Minibinder design against a bacterial alpha/beta hydrolase

This site on a bacterial alpha/beta hydrolase posed a mixed chemical problem: hydrophobic side chains to shield from water, strand backbone with hydrogen bonds to satisfy, and charged residues bordering both. All structures and effects on binding described here were computed by a model, and none was measured.

Target sequence: MQRLNVEFRSEGVALRGWLYLPEARAERPAIVMTHGFSGVKEQYLDRYAEVFAAAGFVVLLYDHPNFGDSDGEPRQEIDPVMQRRGYRDAITWLGAQARVDARRIGIWGTSYSGGHVLEVAALDRRVKCVVAQVPTVSGHASALRRTRAEQLPALLASFDADRRLRFEG

Starting binder, 71 residues: MLEIIRFDDEEGEITIVIIDDSLESVTVEVDGEVETVPGEDAANNPEFILLLLKAFLMGRKPFKVTYKKKR

Here is the predicted structure of the unmutated complex.
């Protein structure tokens, strides 16, 4: 498993992160990941990416605009439109990599970015799998988790008629 | 909460997984292997999330998920 520093452009801003390459040299499924509102990335995101890469995924883990190693001003300002656009531009960049099977790209988001990945997937058919991990990082974590975890208005409006809550066995 | 929503059309299949730590436990069976984890671990455990990614991006089957709600 190899980790590279990478950057790609989104709305005139350089977004930066890490590209994790598995040992396998063939084209692989791939995952786009980024942090939530409170910096959940610092807690465990690199470990997630390493576990996924060790299992044969190509993983892009990057910082949102205005955060971390990514450019953008003012620093630490949450711009939801830019953050969602960043996901779409990350998918474009990752799908162009020689080690990536662009037909098997998933996106992962936690906390605030759990909402982003749902909205991106509703609009971007290149996404084949979404993991929306919705932990809260506030001091009211348990109360907020239950209330806000059900924020699916855009996605549920697009899928609501017939498929919600299905499981395969 | 654990919701798995699958949508299949002419452009292919998409799977949406929504998970948090509100459940007591979650059990996943993938390719004959069965694991049960506390709900807190399912939302925050990279190995558990890896099982879901393998199922949905690498096509590992059979796949089944069950869960137990908190009382």
């Amino acid at each position: 498993m190899q980790r590279l520093n990478v950057e790609f452009r989104s709305e005139g801003v350089a977004l930066r992160g890490w590209l994790y390459l598995p040992e396998a040299r063939a084209e692989r499924p791939a995952i786009v990941m980024t942090h939530g509102f409170s910096g959940v990335k610092e807690q465990y995101l690199d470990r997630y990416a390493e576990v996924f890469a060790a299992a044969g995924f190509v993983v892009l883990l990057y910082d949102h605009p205005n955060f971390g190693d990514s450019d953008g001003e003012p620093r630490q300002e949450i711009d939801p439109v830019m953050q969602r656009r960043g996901y779409r531009d990350a998918i474009t960049w990752l799908g162009a990599q020689a080690r990536v099977d662009a037909r098997r790209i998933g996106i992962w988001g936690t906390s605030y970015s759990g909402g982003h990945v749902l909205e991106v997937a509703a609009l971007d058919r290149r996404v084949k799998c979404v993991v929306a991990q919705v932990p809260t990082v506030s001091g009211h974590a348990s109360a907020l988790r239950r209330t806000r975890a059900e924020q699916l208005p855009a996605l549920l409006a697009s899928f609501d008629a017939d498929r919600r809550l299905r499981f395969e066995g | 909460m654990l919701e798995i929503i699958r949508f299949d059309d002419e452009e292919g299949e998409i799977t949406i997984v929504i998970i948090d730590d509100s459940l007591e436990s979650v059990t996943v069976e993938v390719d004959g292997e069965v694991e049960t984890v506390p709900g807190e671990d399912a939302a925050n455990n990279p190995e558990f999330i890896l099982l879901l990614l393998k199922a949905f991006l690498m096509g590992r089957k059979p796949f089944k998920v069950t869960y137990k709600k908190k009382r």

At the start, the binder's second strand paired with target residues K128 to V134, while its helix lay against target V51, F52 and F57. Each candidate was made from the running best and compared with it. All mutations were in the binder.

1. E3L+I14V changed a first-strand glutamate that grazed target R164 and L165, and a second-strand isoleucine resting on target V127 and K128. The candidate ranked better than the start and became the running best. Binder L3 brushed target L152, V14 kept target K128, and binder R6 gained a backbone hydrogen bond to target R166. Closer engagement of the first strand may have helped, though neither mutation was tested alone.

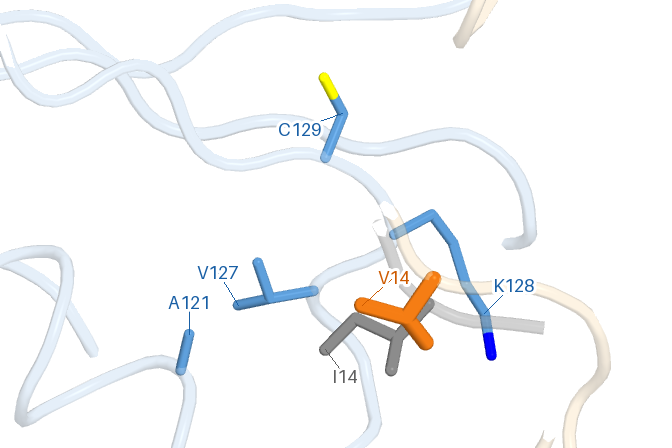
I14V near target V127 and K128, with the old side chain gray, the new one orange and target residues blue. The close-ups each come from a single predicted structure, whose polar contacts are dashed; some don't hold up in repeat predictions, and the text doesn't count them.

2. L53F enlarged a helix residue seated against target I31, F52 and F57. The predicted effect was positive, and the mutation was kept. The phenylalanine retained those partners and also reached target G106, W108, C129 and V131, suggesting that its ring filled a hydrophobic pocket that leucine had only partly occupied.

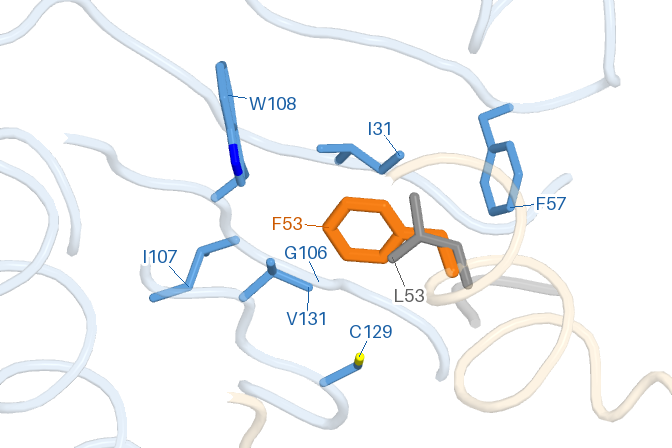
L53F among target I31, F57, W108, C129 and V131.

3. D9Y+L57F replaced a loop aspartate lightly touching target R125 and K128, and a helix leucine lying against target P29, F57, R104 to G106 and C129. The pair scored far below the running best. The binder shifted, with Y9 meeting target F159 and R163 and the new phenylalanine adding target K128. Binder E11 lost its backbone hydrogen bond to target K128, so accommodating the rings may have disturbed neighboring contacts.

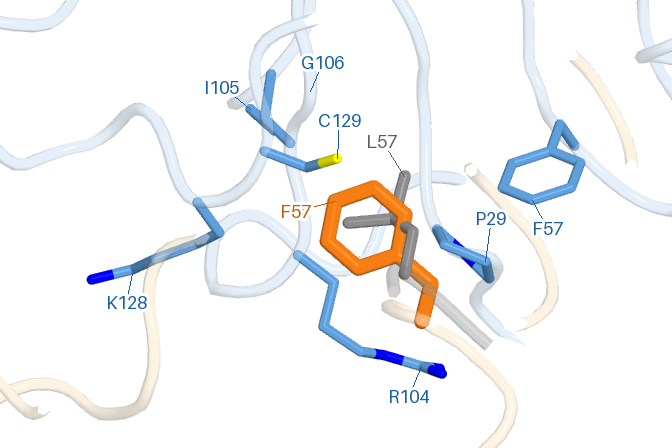
L57F beside target P29, F57, R104 and K128.

4. I19W altered a second-strand residue whose backbone bonded to target A132 and V134. The ranking hardly moved, and isoleucine stayed. Tryptophan preserved those bonds and lay across target V131 to Q133, but binder V17 and I49 lost contact with target V131, which probably made it an even trade.

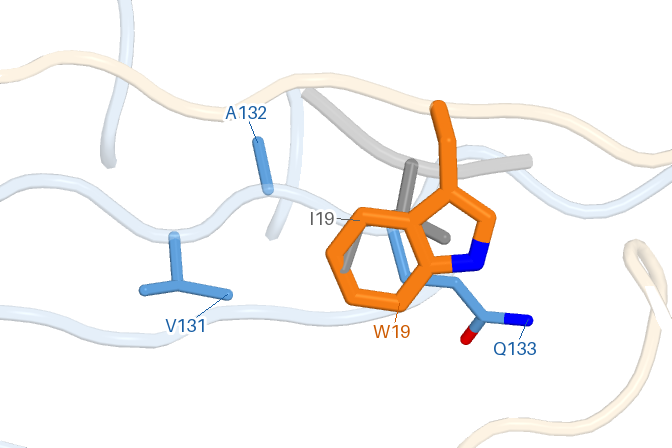
I19W alongside target V131, A132 and Q133.

5. D20I put a hydrophobic side chain in place of a loop aspartate touching target V134 and T136. By the model, this candidate was much less likely to bind. Isoleucine only skimmed target V134, although binder R6 gained bonds to target R166 and E168. This loop may have needed a small polar residue to sit close to the target.

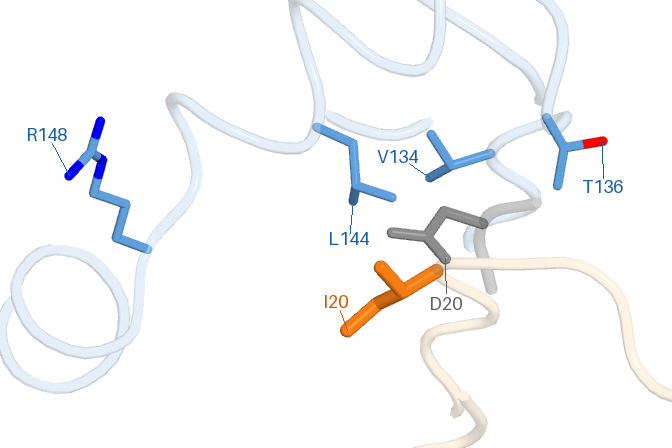
D20I near target V134 and T136.

6. E11K+Y67L changed a loop glutamate that made a backbone hydrogen bond to target K128, and a fifth-strand tyrosine with no stable target contact. The result was a better predicted binder, and both mutations were carried forward. Neither new residue held the target, but the binder repositioned: its second strand lost backbone pairing with target K128 and V130, while first-strand M1 paired with target V134 and L3 met target L118. The benefit plausibly came from this exchange of strands.

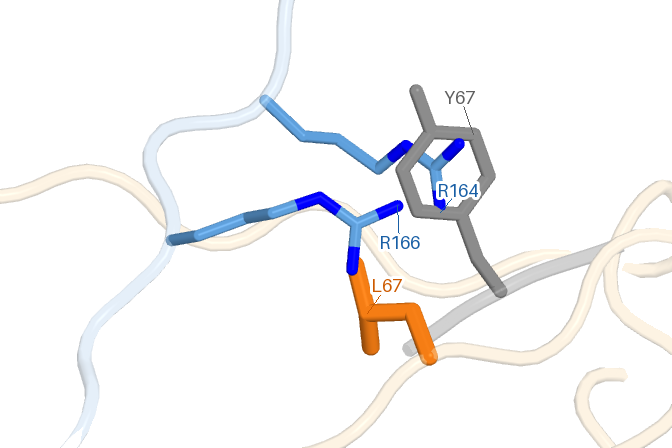
Y67L with target R164 and R166.

7. F7R+L50F replaced a first-strand ring resting on target A121 and K128, and a helix leucine covering target V51, F52, A55 and F57. It ranked far worse. The arginine hydrogen-bonded to the backbone of target A121 and V127 but sat near positively charged target R125, while binder F50 lacked the contact with target V51. Charge repulsion, a poorer helix fit or both could have been responsible.

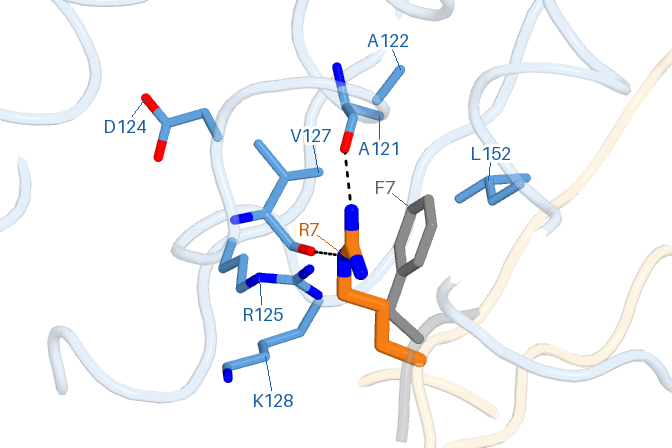
F7R beside target A121, R125, V127 and K128.

8. M1Y+T15I changed the first residue, which paired with target V134 and touched H140, along with a second-strand threonine that had no regular target partner. The predicted effect was strongly negative. Tyrosine kept the backbone bond but leaned on target P135, and binder I15 stayed out of contact. The binder moved and its I49 left target W108, possibly loosening the hydrophobic interface.

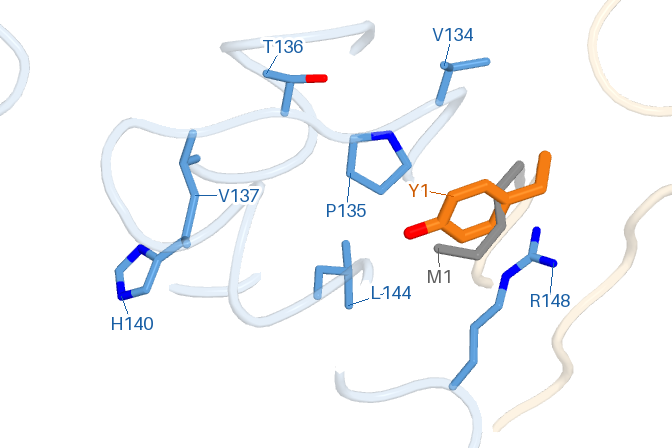
M1Y near target V134, P135 and H140.

9. L2E introduced a charge where a first-strand leucine lay on target V131. This made a much poorer predicted binder. The glutamate contacted target T136 and took over the backbone bond to target V134 from binder M1, while binder L3 lost target L118 and A132. The strand apparently slipped out of register, perhaps to keep the charge off a hydrophobic surface.

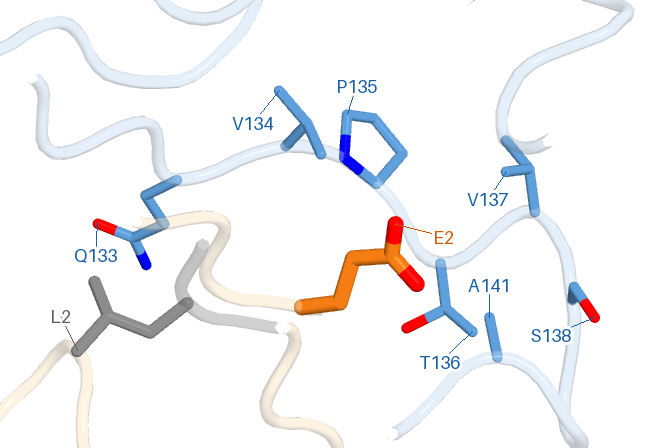
L2E alongside target Q133, V134 and T136.

10. I5W+I18Y enlarged a first-strand residue backbone-paired with target V130, and a second-strand residue grazing target D162 to R164. The candidate scored below the running best. Tryptophan kept the pairing and spread over target L118, A121, A122, V130 and F159, whereas tyrosine found no lasting partner. The binder also shifted, which may have cost more than the added packing returned.

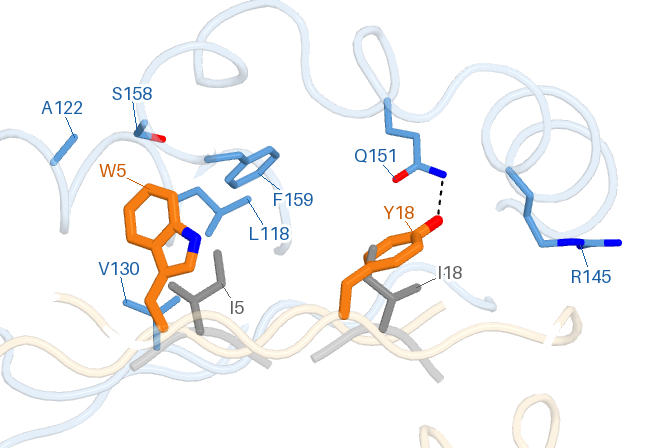
I5W+I18Y with target L118, A122, V130 and F159.

11. I18E+F63I altered two lightly engaged strand residues, the isoleucine near target D162 to R164 and the phenylalanine near target F167 to G169. The model judged binding far less likely. In the shifted complex, neither replacement stayed in contact with the target. An acid near target D162 or the missing ring might have mattered, but such faint original contacts did little to explain so large a drop.

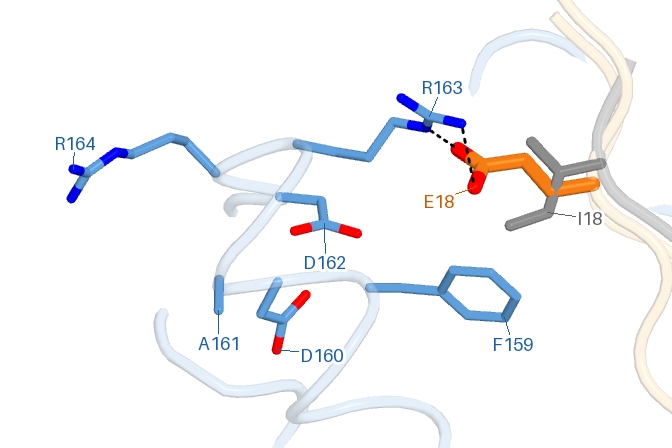
I18E near target D162, R163 and R164.

12. I16T made a second-strand residue that rested on target L155 smaller and more polar. It ranked worse. Threonine only brushed target P153, and the backbone bonds to target V134 and A132 passed from binder M1 and L3 to L2 and I4. Losing a hydrophobic support seemed to let the first strand slide.

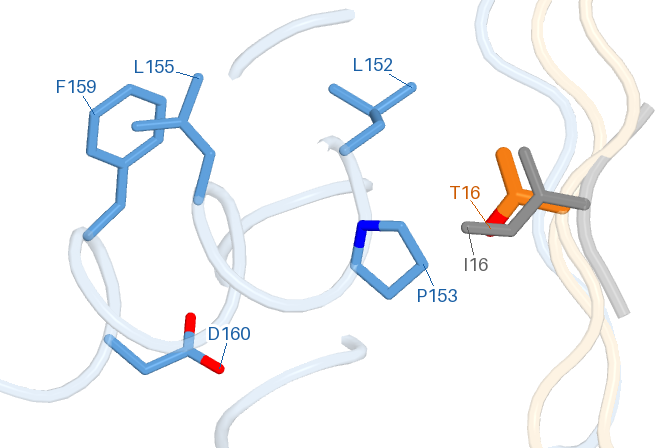
I16T beside target P153 and L155.

13. I5N placed an amide side chain at the first-strand position paired with target V130. The predicted effect was negative. Asparagine lost that pairing and merely grazed target L156 as the binder moved, with M1 and L3 leaving target V134 and L118. Asparagine favors strands less than isoleucine does, which may have unsettled this edge.

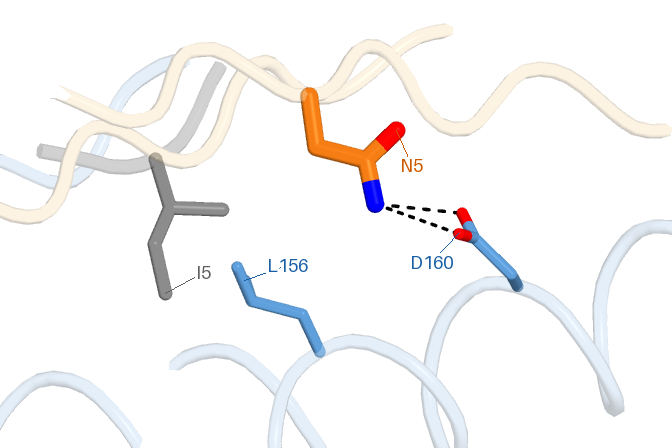
I5N near target L156 and D160, with the old binder laid onto the new pose.

14. I18P substituted proline for the second-strand isoleucine at the fringe of target D162 to R164. This candidate scored above the running best and replaced it. Proline made no persistent target contact, but binder M58 gained a backbone hydrogen bond to target R104, and binder L67 met target F167. The benefit was presumably indirect, perhaps through proline's restriction of the backbone.

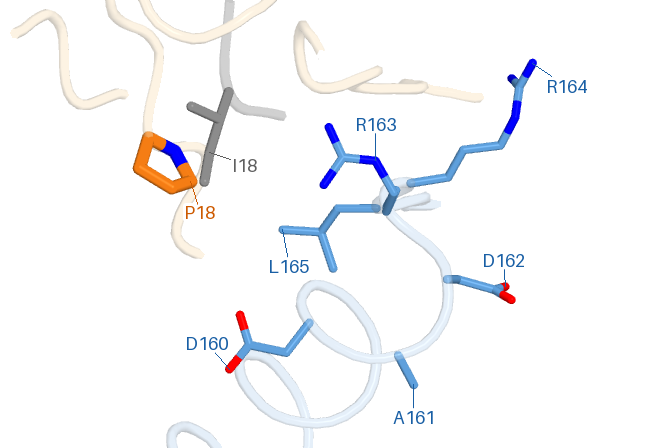
I18P with target D162, R163, R164 and L165.

15. N44E added a charge at a loop position that made a backbone hydrogen bond to target Y48. It scored about level with the running best and was not adopted. Glutamate retained only a glancing contact with Y48, suggesting that this bond contributed little.

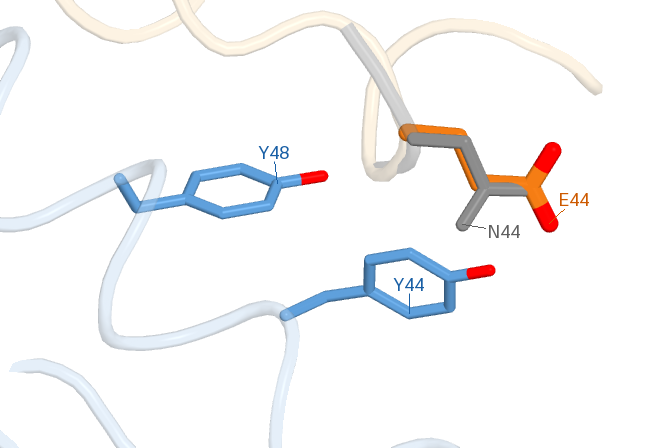
N44E near target Y44 and Y48.

16. L50S+K70A shortened the helix leucine on target V51, F52, A55 and F57, and a loop lysine with a backbone hydrogen bond to target R163. The pair gave a poorer predicted binder. Serine kept only target F52, alanine lost contact, and binder I49 left target W108. Reduced hydrophobic cover was a likely cause, although the effect of K70A could not be separated.

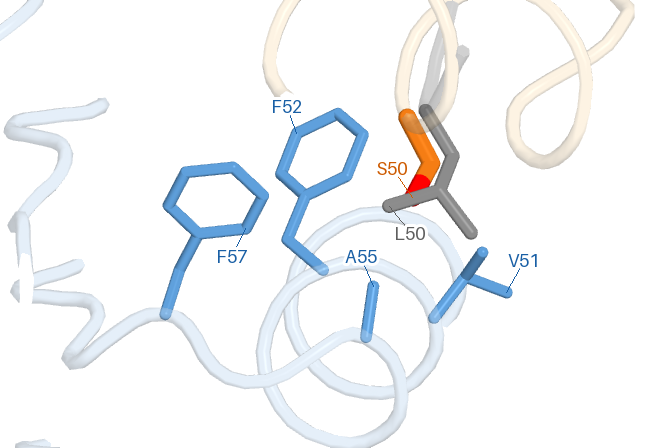
L50S against target V51, F52, A55 and F57.

17. M1L+F7Q changed two first-strand residues, the methionine on target V134 and the phenylalanine on target A121, K128 and R146. The candidate ranked far worse. Both backbone pairings survived a shift of the binder, and leucine added target T136. Glutamine exchanged the ring's packing for hydrogen bonds to the backbone of target A121 and V127, much as arginine had, making loss of the ring the likelier cause.

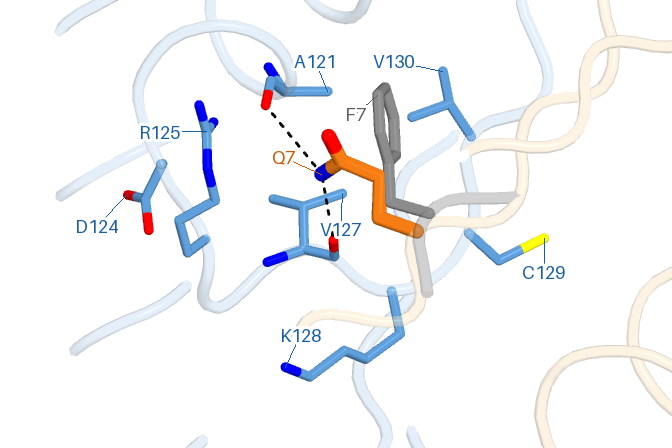
F7Q beside target A121, V127 and K128.

18. I49S+F53G cut back two helix residues that both touched target F52 and W108, the phenylalanine also reaching target I31, F57, C129 and V131. Binding became much less likely, by the model. Serine kept only target F52, glycine scarcely reached target F57, and binder L57 lost target P29 and R104. Together, the mutations probably left the hydrophobic pocket unfilled.

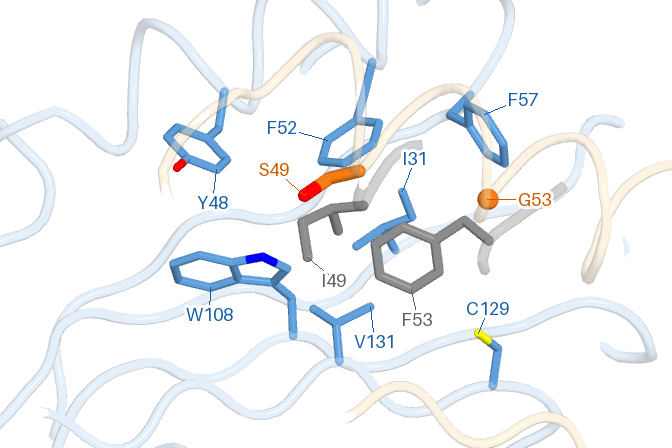
I49S+F53G among target I31, F52, F57, W108 and V131.

The best design overall was candidate 14, carrying E3L+E11K+I14V+I18P+L53F+Y67L. It ranked far better than the start, and its interface was predicted with confidence.

Final sequence: MLLIIRFDDEKGEVTIVPIDDSLESVTVEVDGEVETVPGEDAANNPEFILLLFKAFLMGRKPFKVTLKKKR

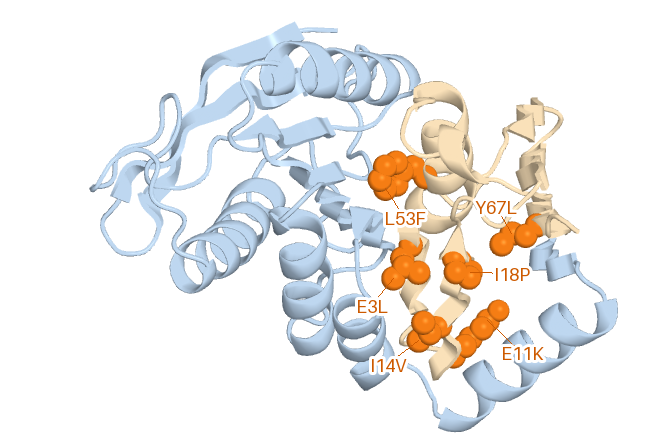
The final complex, with the target pale blue, the binder pale orange and side chains that differ from the start as orange spheres.

The predictions favored a hydrophobic helix face, made of binder I49, L50, F53 and L57, over the target patch around I31, F52, F57 and W108. Phenylalanine at 53 was the one direct packing improvement isolated by a single mutation. Leucine remained the preferred choice at 50 and 57, where phenylalanine appeared only in poorer double mutants. Candidates that put serine or glycine on this face also fell back.

They also favored backbone pairing along two target segments, with the binder's first strand on target K128 to V134 and its fifth strand on target R163 to G169. The preferred side chains were hydrophobic: leucine at binder position 2, isoleucine at 5 and, on the evidence of paired mutations, phenylalanine at 7, supported by I16 in the neighboring strand. Proline was favored over isoleucine at 18, as was aspartate at 20 in the earlier pose. By the model, the changes to avoid were polar replacements at the hydrophobic strand positions, removal of bulk from the helix face, and large rings that gained contacts while displacing the binder.